# Side-chain substitutions in a minibinder against ApaG

The target is Protein ApaG.

Target sequence: MINSPRVCIQVQSVYIEAQSSPDDERYVFAYTVTIRNLGRAPVQLLGRYWLITNGHGRETEVQGEGVVGVQPRIAPGEEYQYTSGAVIETPLGTMQGHYEMIDENGDAFTIDIPVFRLAVPTLIH

Starting binder sequence: DITIAQYMELIKLAIIWMGQYERYGDEESKRIARRLLPILRRLRETVERDGSLTEEEKEEVEKAFREAFEVVLRNI

Modelled complex:
Amino acid sequence: MINSPRVCIQVQSVYIEAQSSPDDERYVFAYTVTIRNLGRAPVQLLGRYWLITNGHGRETEVQGEGVVGVQPRIAPGEEYQYTSGAVIETPLGTMQGHYEMIDENGDAFTIDIPVFRLAVPTLIH
Amino acid sequence: DITIAQYMELIKLAIIWMGQYERYGDEESKRIARRLLPILRRLRETVERDGSLTEEEKEEVEKAFREAFEVVLRNI
Repeated sequence: MINSPRVCIQVQSVYIEAQSSPDDERYVFAYTVTIRNLGRAPVQLLGRYWLITNGHGRETEVQGEGVVGVQPRIAPGEEYQYTSGAVIETPLGTMQGHYEMIDENGDAFTIDIPVFRLAVPTLIH
Repeated sequence: DITIAQYMELIKLAIIWMGQYERYGDEESKRIARRLLPILRRLRETVERDGSLTEEEKEEVEKAFREAFEVVLRNI
């Protein structure tokens, strides 16, 4: 982890074939993020930034407050997990970004979200 | 063709999403979630009980998933 060792980010993604249409260049994915507070004090997530890159190299940026409508406060030793989705135009792409957080004193810090793939399963060997 | 296992995965995912927004969404998202959750739960029970869906029920799954996903896309 490049960011604070007190917060760990894990992401898993899955391709949703039944809602995708390769002929329309529409590839639907769900992703589940797990945010673990490994520190001794609470933290709060305030915002998110995503960089989504498709297989043609086209980048889309997303920035907003909270996740799934909430700014979760995560107690020491606890985790927060949520599932969201994305659509890209190619069968392979990536997502990466960061969360904007505050510590127990109200001081801001960021936690990098490690790059992960959005991939149709038949492209993985 | 979409298999029954794939329909069940769509139903389960939509339930997860709608459960999140029922609790934490804005007013519109909560309204959508509250409408869709009973429908999705009934469809899940049908698959669990019957191992299948009628063509009408398959259309219900697809429509409910699309409505749920529109809420999700506002919050990537």

Nothing here comes from a binding measurement: every structure and every effect is a prediction.

## The binder's C-terminus and the target around Tyr15

The first mutant changes binder Asn75 to Leu, and computed binding goes down. Asn75, in helix 3, only grazes target Arg48 and Ser84. The leucine version cannot be placed reliably, so its contacts offer no explanation. The starting design remains the parent, the design on which the next substitution is made.

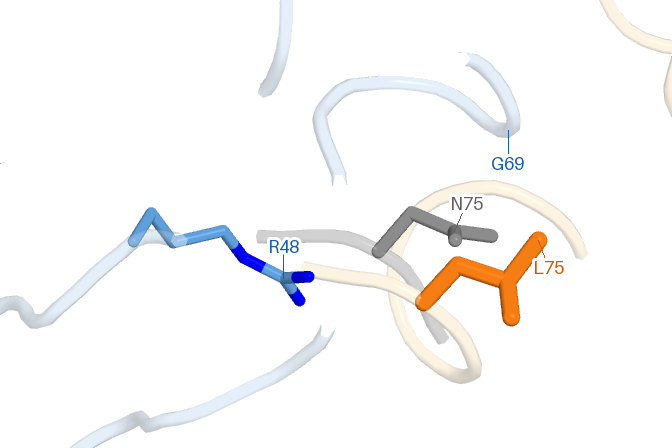
Binder Asn75 to Leu, with the old side chain in gray, the new one in orange, and target Arg48 and Gly69 in blue. Here and below, any dashes link polar atoms that lie close in one sampled model; the text goes by what most predictions agree on, which may be fewer bonds.

Changing binder Glu9 to Gln improves the modelled interface. The glutamate, in helix 1, has no stable partner, whereas the glutamine lightly brushes target Val14, Tyr15 and Ile16. A neutral amide may be easier to bring against this stretch than a charged carboxylate. This mutant becomes the parent.

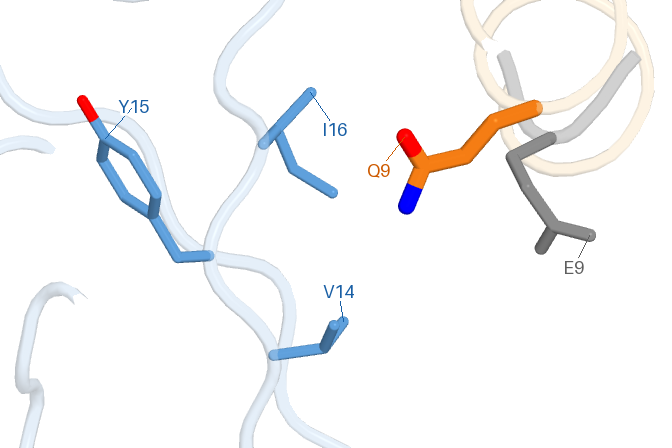
Binder Glu9 to Gln, beside target Val14, Tyr15 and Ile16.

At the binder's last residue, Ile76 to Val scores below the parent. Both residues hydrogen-bond to target Arg48 through their backbone and rest against target Val62. Valine is one carbon smaller, but the contacts do not account for the drop.

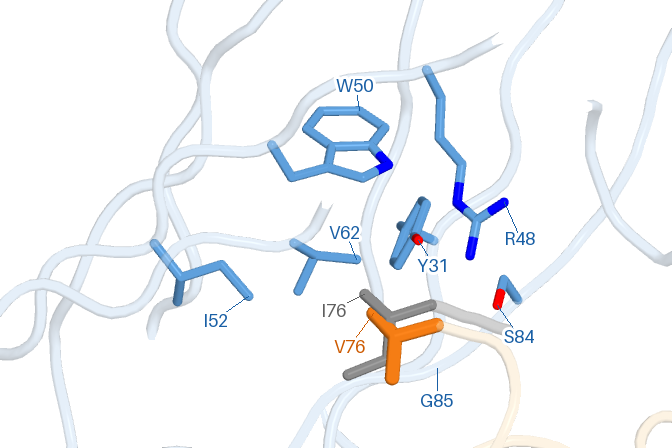
Binder Ile76 to Val, with target Arg48, Trp50, Ile52 and Val62.

Ile76 to Gln, at the same position, is expected to help. The backbone bond to target Arg48 and the packing with Val62 again persist. Glutamine's longer reach and polar tip may suit this site better than a short, branched hydrocarbon, though the unchanged contacts leave that uncertain. Gln76 is carried forward.

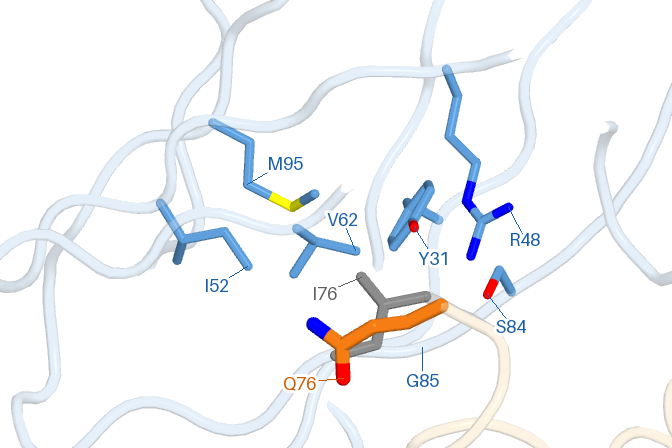
Binder Ile76 to Gln, with target Arg48, Val62, Ser84 and Gly85.

## The target's Gly69 loop and the binder's helix 2

With binder Tyr24 to Asn, computed binding goes up. The smaller side chain still lies against target Gly69 and Val70, so this loop does not seem to need an aromatic ring. Elsewhere in helix 1, binder Trp17 gains a hydrogen bond to the backbone of target Ser84, suggesting that the helix settles a little differently. Asn24 joins the parent.

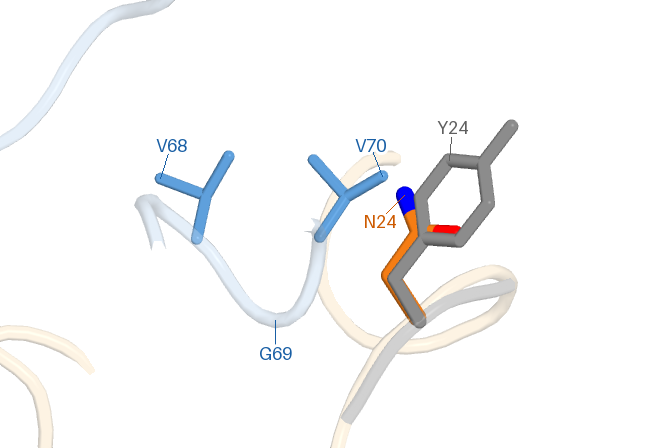
Binder Tyr24 to Asn, next to target Val68, Gly69 and Val70.

Binder Arg31 to Glu leaves computed binding essentially unchanged. Neither side chain makes a lasting contact with the target from this helix 2 position, which probably explains why reversing the charge matters so little. The parent keeps Arg31.

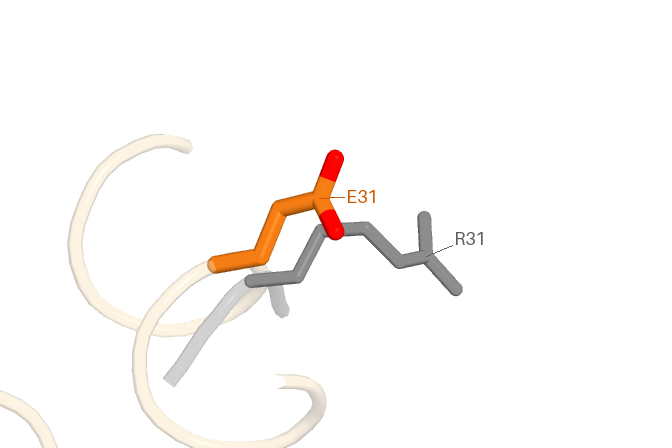
Binder Arg31 to Glu, with no target residue near enough to draw.

## The aromatic side chains of helices 1 and 3

Binder Phe65 to Leu scores far below the parent. The helix 3 ring presses against target Gln19, which leucine hardly reaches. Binder Gln6 also loses its hydrogen bond to target Glu17, and binder Leu10 its packing with target Ala18 and Gln19. New contacts from binder Trp17, Phe69 and Leu73 do not compensate. The ring may help hold this target loop against both helices.

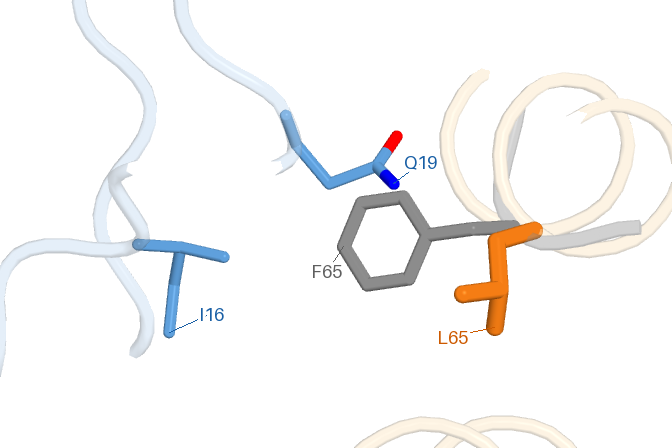
Binder Phe65 to Leu, with target Ile16 and Gln19.

On changing binder Trp17 to Gln, the modelled interface deteriorates sharply. Tryptophan covers target Thr83 and Ser84 and hydrogen-bonds to the Ser84 backbone, while glutamine only skims the two residues. Glutamine can also donate a hydrogen bond, but apparently cannot replace a donor held within a broad, rigid ring.

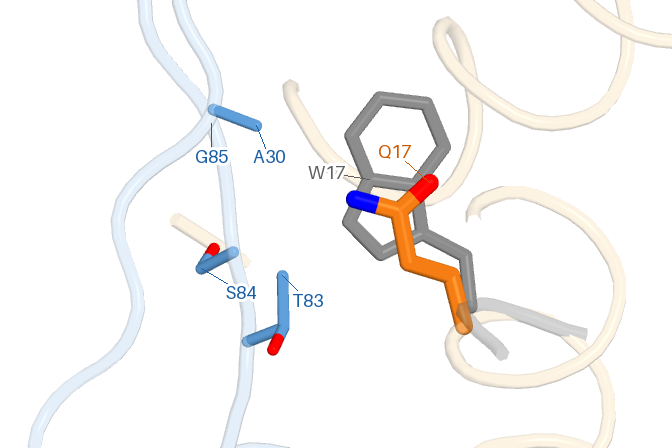
Binder Trp17 to Gln, with target Ala30, Thr83, Ser84 and Gly85.

Trp17 to Ser is also expected to hurt badly. Serine retains just a faint contact with target Thr83, and binder Gln6 and Leu10 lose their hold on the target loop from Glu17 to Gln19. Contacts gained by binder Glu62, Phe65 and Phe69 suggest that the binder shifts once the large ring is gone. Trp17 stays.

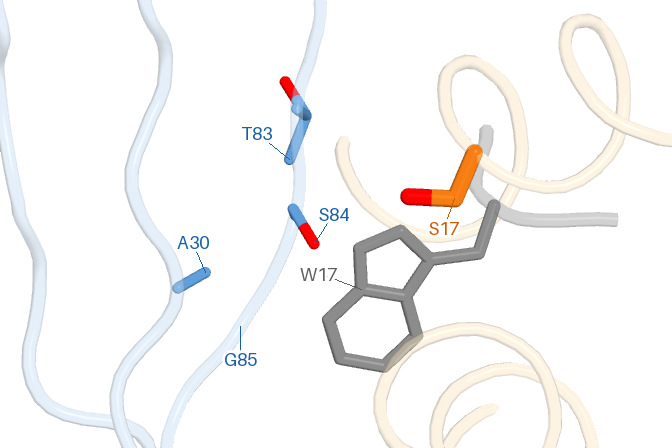
Binder Trp17 to Ser, with target Ala30, Thr83, Ser84 and Gly85.

Binder Phe69 to Met scores about level with the parent. Phenylalanine, in helix 3, lies against target Val28, Gly85 and Val87, and methionine keeps only Val28. A flexible hydrophobic side chain seems adequate here, so a lost contact need not weaken predicted binding. With no gain, the parent retains Phe69.

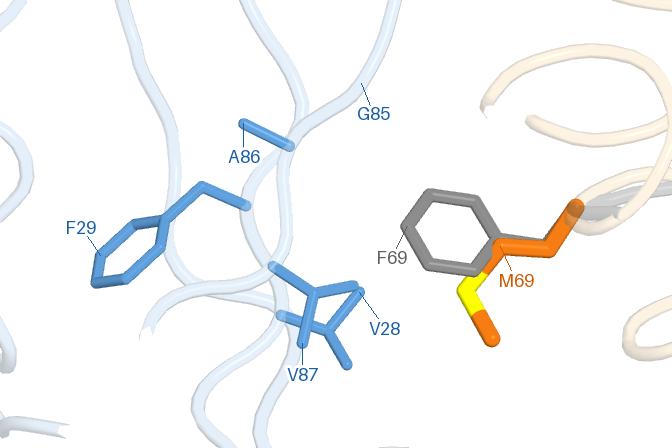
Binder Phe69 to Met, among target Val28, Gly85, Ala86 and Val87.

## Helix 1 along the target's loops and strands

Binder Gln6 to Trp sends computed binding steeply down. The hydrogen bond to target Glu17 gives way to packing against Glu17 and Ala18. Binder Ile2 also leaves target Ala18, and binder Trp17 loses its bond to target Ser84. The bulky ring probably serves the acidic residue less well than an amide and may displace the helix.

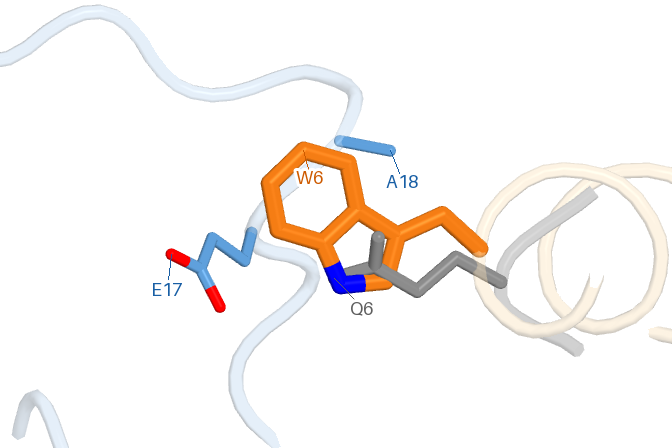
Binder Gln6 to Trp, beside target Glu17 and Ala18.

After binder Leu10 to Asn, the modelled interface deteriorates greatly. Leucine fits against target Ala18 and Gln19, whereas asparagine makes only glancing contact with them and with target Ile16. The hydrogen bond from binder Trp17 also moves from the target's Ser84 backbone to that of Thr83. The site appears to need leucine's nonpolar surface.

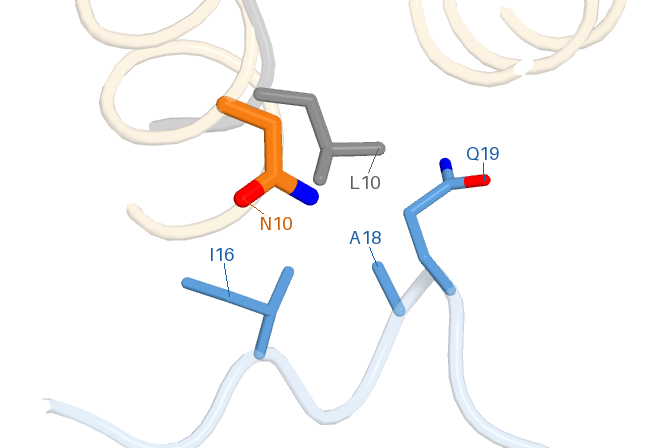
Binder Leu10 to Asn, with target Ile16, Ala18 and Gln19.

Binder Leu13 to Val scores above the parent. Its own contacts weaken, since leucine sits against target Ile16 and Ala30 and valine scarcely meets them. However, binder Gln9 gains a hydrogen bond to the backbone of target Tyr15, binder Ile16 now meets target Thr83, and binder Trp17 reaches target Ala30. A shorter side chain plausibly lets its neighbours approach more closely. This mutant is the new parent.

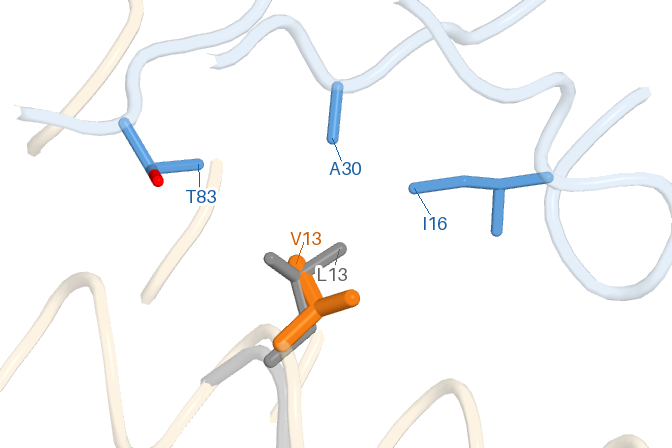
Binder Leu13 to Val, with target Ile16, Ala30 and Thr83.

Binder Gln20 to Arg is expected to hurt severely. Glutamine nestles against target Val68 and Tyr82 and hydrogen-bonds to the backbone of target Thr83. The arginine version has no dependable modelled position, so a poor fit for its longer, charged side chain is only an inference.

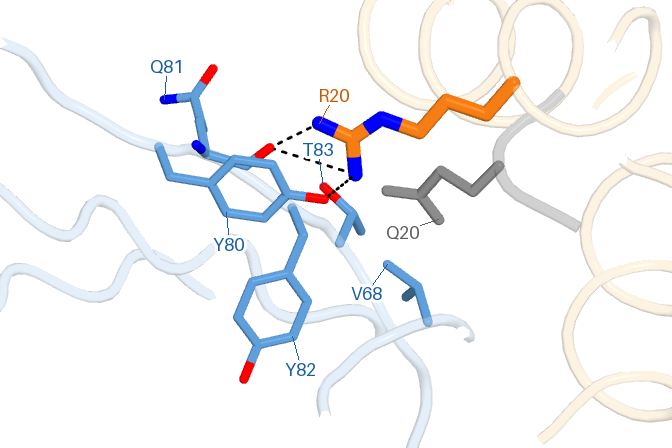
Binder Gln20 to Arg, with target Val68, Tyr82 and Thr83.

With binder Gln9 to Tyr, computed binding goes down by a wide margin. The ring leans on target Val14, but the hydrogen bond to the target's Tyr15 backbone disappears. Packing seems a poor exchange for a polar link to this strand.

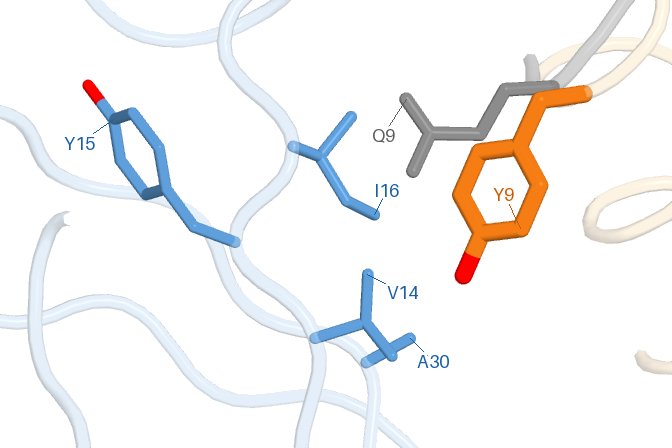
Binder Gln9 to Tyr, beside target Val14, Tyr15 and Ile16.

Binder Gln20 to Phe scores far below the parent. No trustworthy arrangement emerges to show its contacts. Phenylalanine offers ample nonpolar surface for target Val68 and Tyr82, but its side chain cannot reproduce the bond to the target's Thr83 backbone.

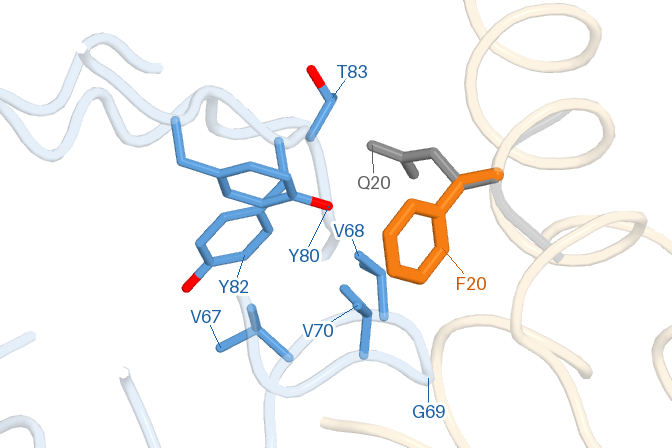
Binder Gln20 to Phe, laid onto the parent's pose, with target Val68, Val70, Tyr82 and Thr83.

Gln20 to Val likewise makes the modelled interface deteriorate sharply. Its placement is again uncertain. Since a small side chain fares as badly as two large ones, crowding alone is an unlikely cause. All three lack glutamine's amide, which may be what anchors this part of the helix to target Thr83.

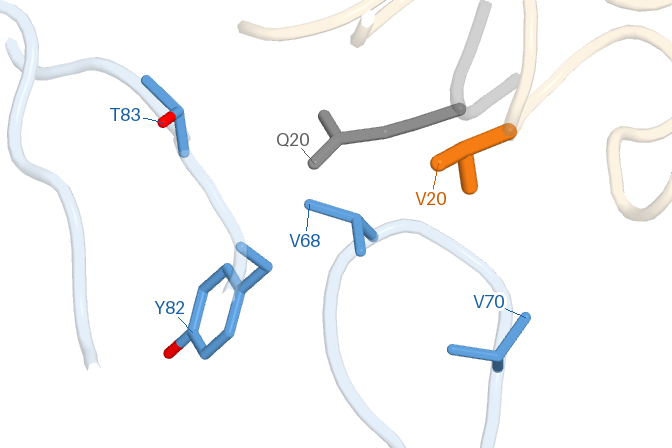
Binder Gln20 to Val, with target Val68, Val70, Tyr82 and Thr83.

Binder Gln9 to Phe is expected to hurt a great deal. The ring contacts target Val14 and Ile16 but, like tyrosine, gives up the bond to the target's Tyr15 backbone. The shared result points to ring bulk or the missing amide, rather than tyrosine's hydroxyl. The parent keeps both Gln9 and Gln20.

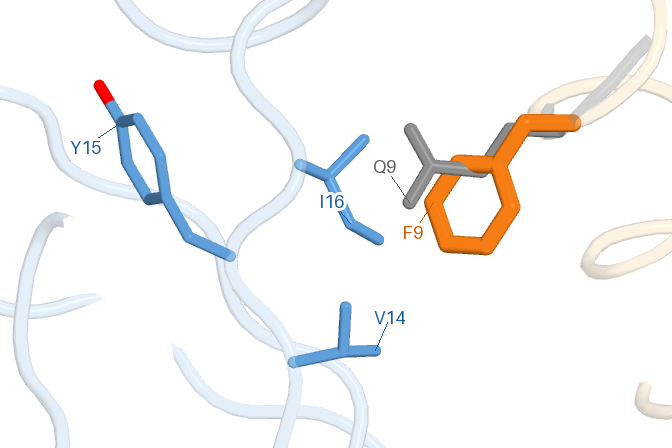
Binder Gln9 to Phe, beside target Val14, Tyr15 and Ile16.

## Helix 3 at the target's Gln19 loop

Binder Phe65 to Val brings computed binding far down. In the current parent the ring touches target Ile16 and Gln19, and valine keeps only Gln19. Binder Gln9 loses its bond to target Tyr15, and binder Leu10 its contact with target Gln19. As with leucine, a smaller residue here disturbs helix 1 contacts, which supports a bracing role for the ring. The substitution is dropped.

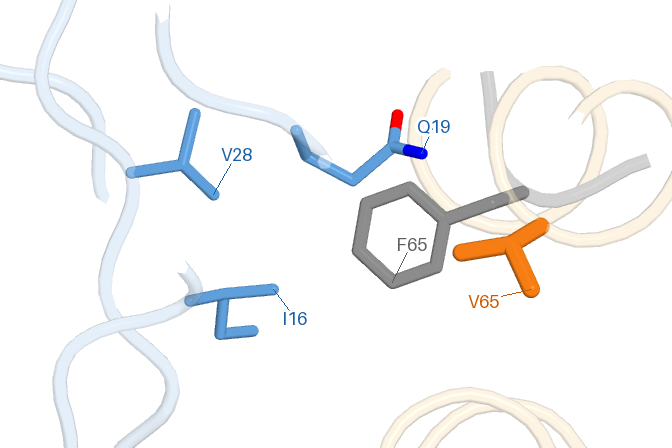
Binder Phe65 to Val, with target Ile16, Gln19 and Val28.

## The interface as a whole

The best design combines Glu9 to Gln, Leu13 to Val, Tyr24 to Asn and Ile76 to Gln. It scores far above the starting binder, and its interface is predicted with confidence.

Final binder sequence: DITIAQYMQLIKVAIIWMGQYERNGDEESKRIARRLLPILRRLRETVERDGSLTEEEKEEVEKAFREAFEVVLRNQ

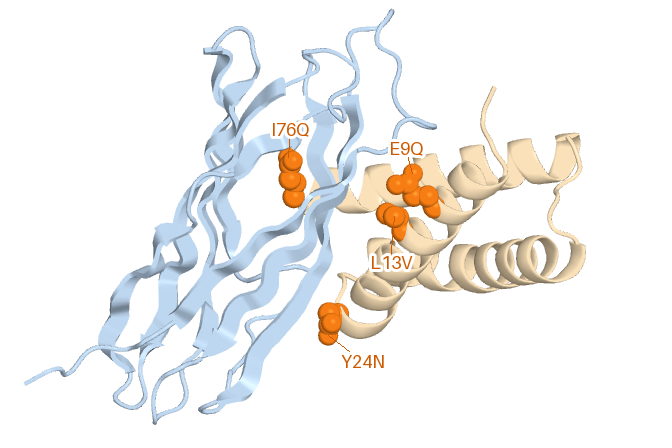
The whole final complex, with the target in pale blue, the binder in pale orange, and side chains that differ from the start as orange spheres.

Against ApaG, the predictions favor side chains that hydrogen-bond to the target's backbone. In the final model, binder Gln9 bonds to target Tyr15, Trp17 to target Ser84, Gln20 to target Thr83, and Gln76 to target Gly85. Binder Gln6 adds a bond to target Glu17, and the backbones of binder Asn75 and Gln76 engage target Arg48.

Around these bonds, the favored binder packs with tryptophan at 17, phenylalanine at 65 and leucine at 10, while position 69 accepts phenylalanine or methionine. Smaller residues are preferred at two sites: valine over leucine at 13, and asparagine over tyrosine at 24. Reversing the charge at 31, away from the target, makes little difference.

The predictions argue against aromatic rings at binder positions 6 and 9, replacing Gln20, shrinking Trp17 or Phe65, making position 10 polar, and placing leucine at 75 or valine at 76.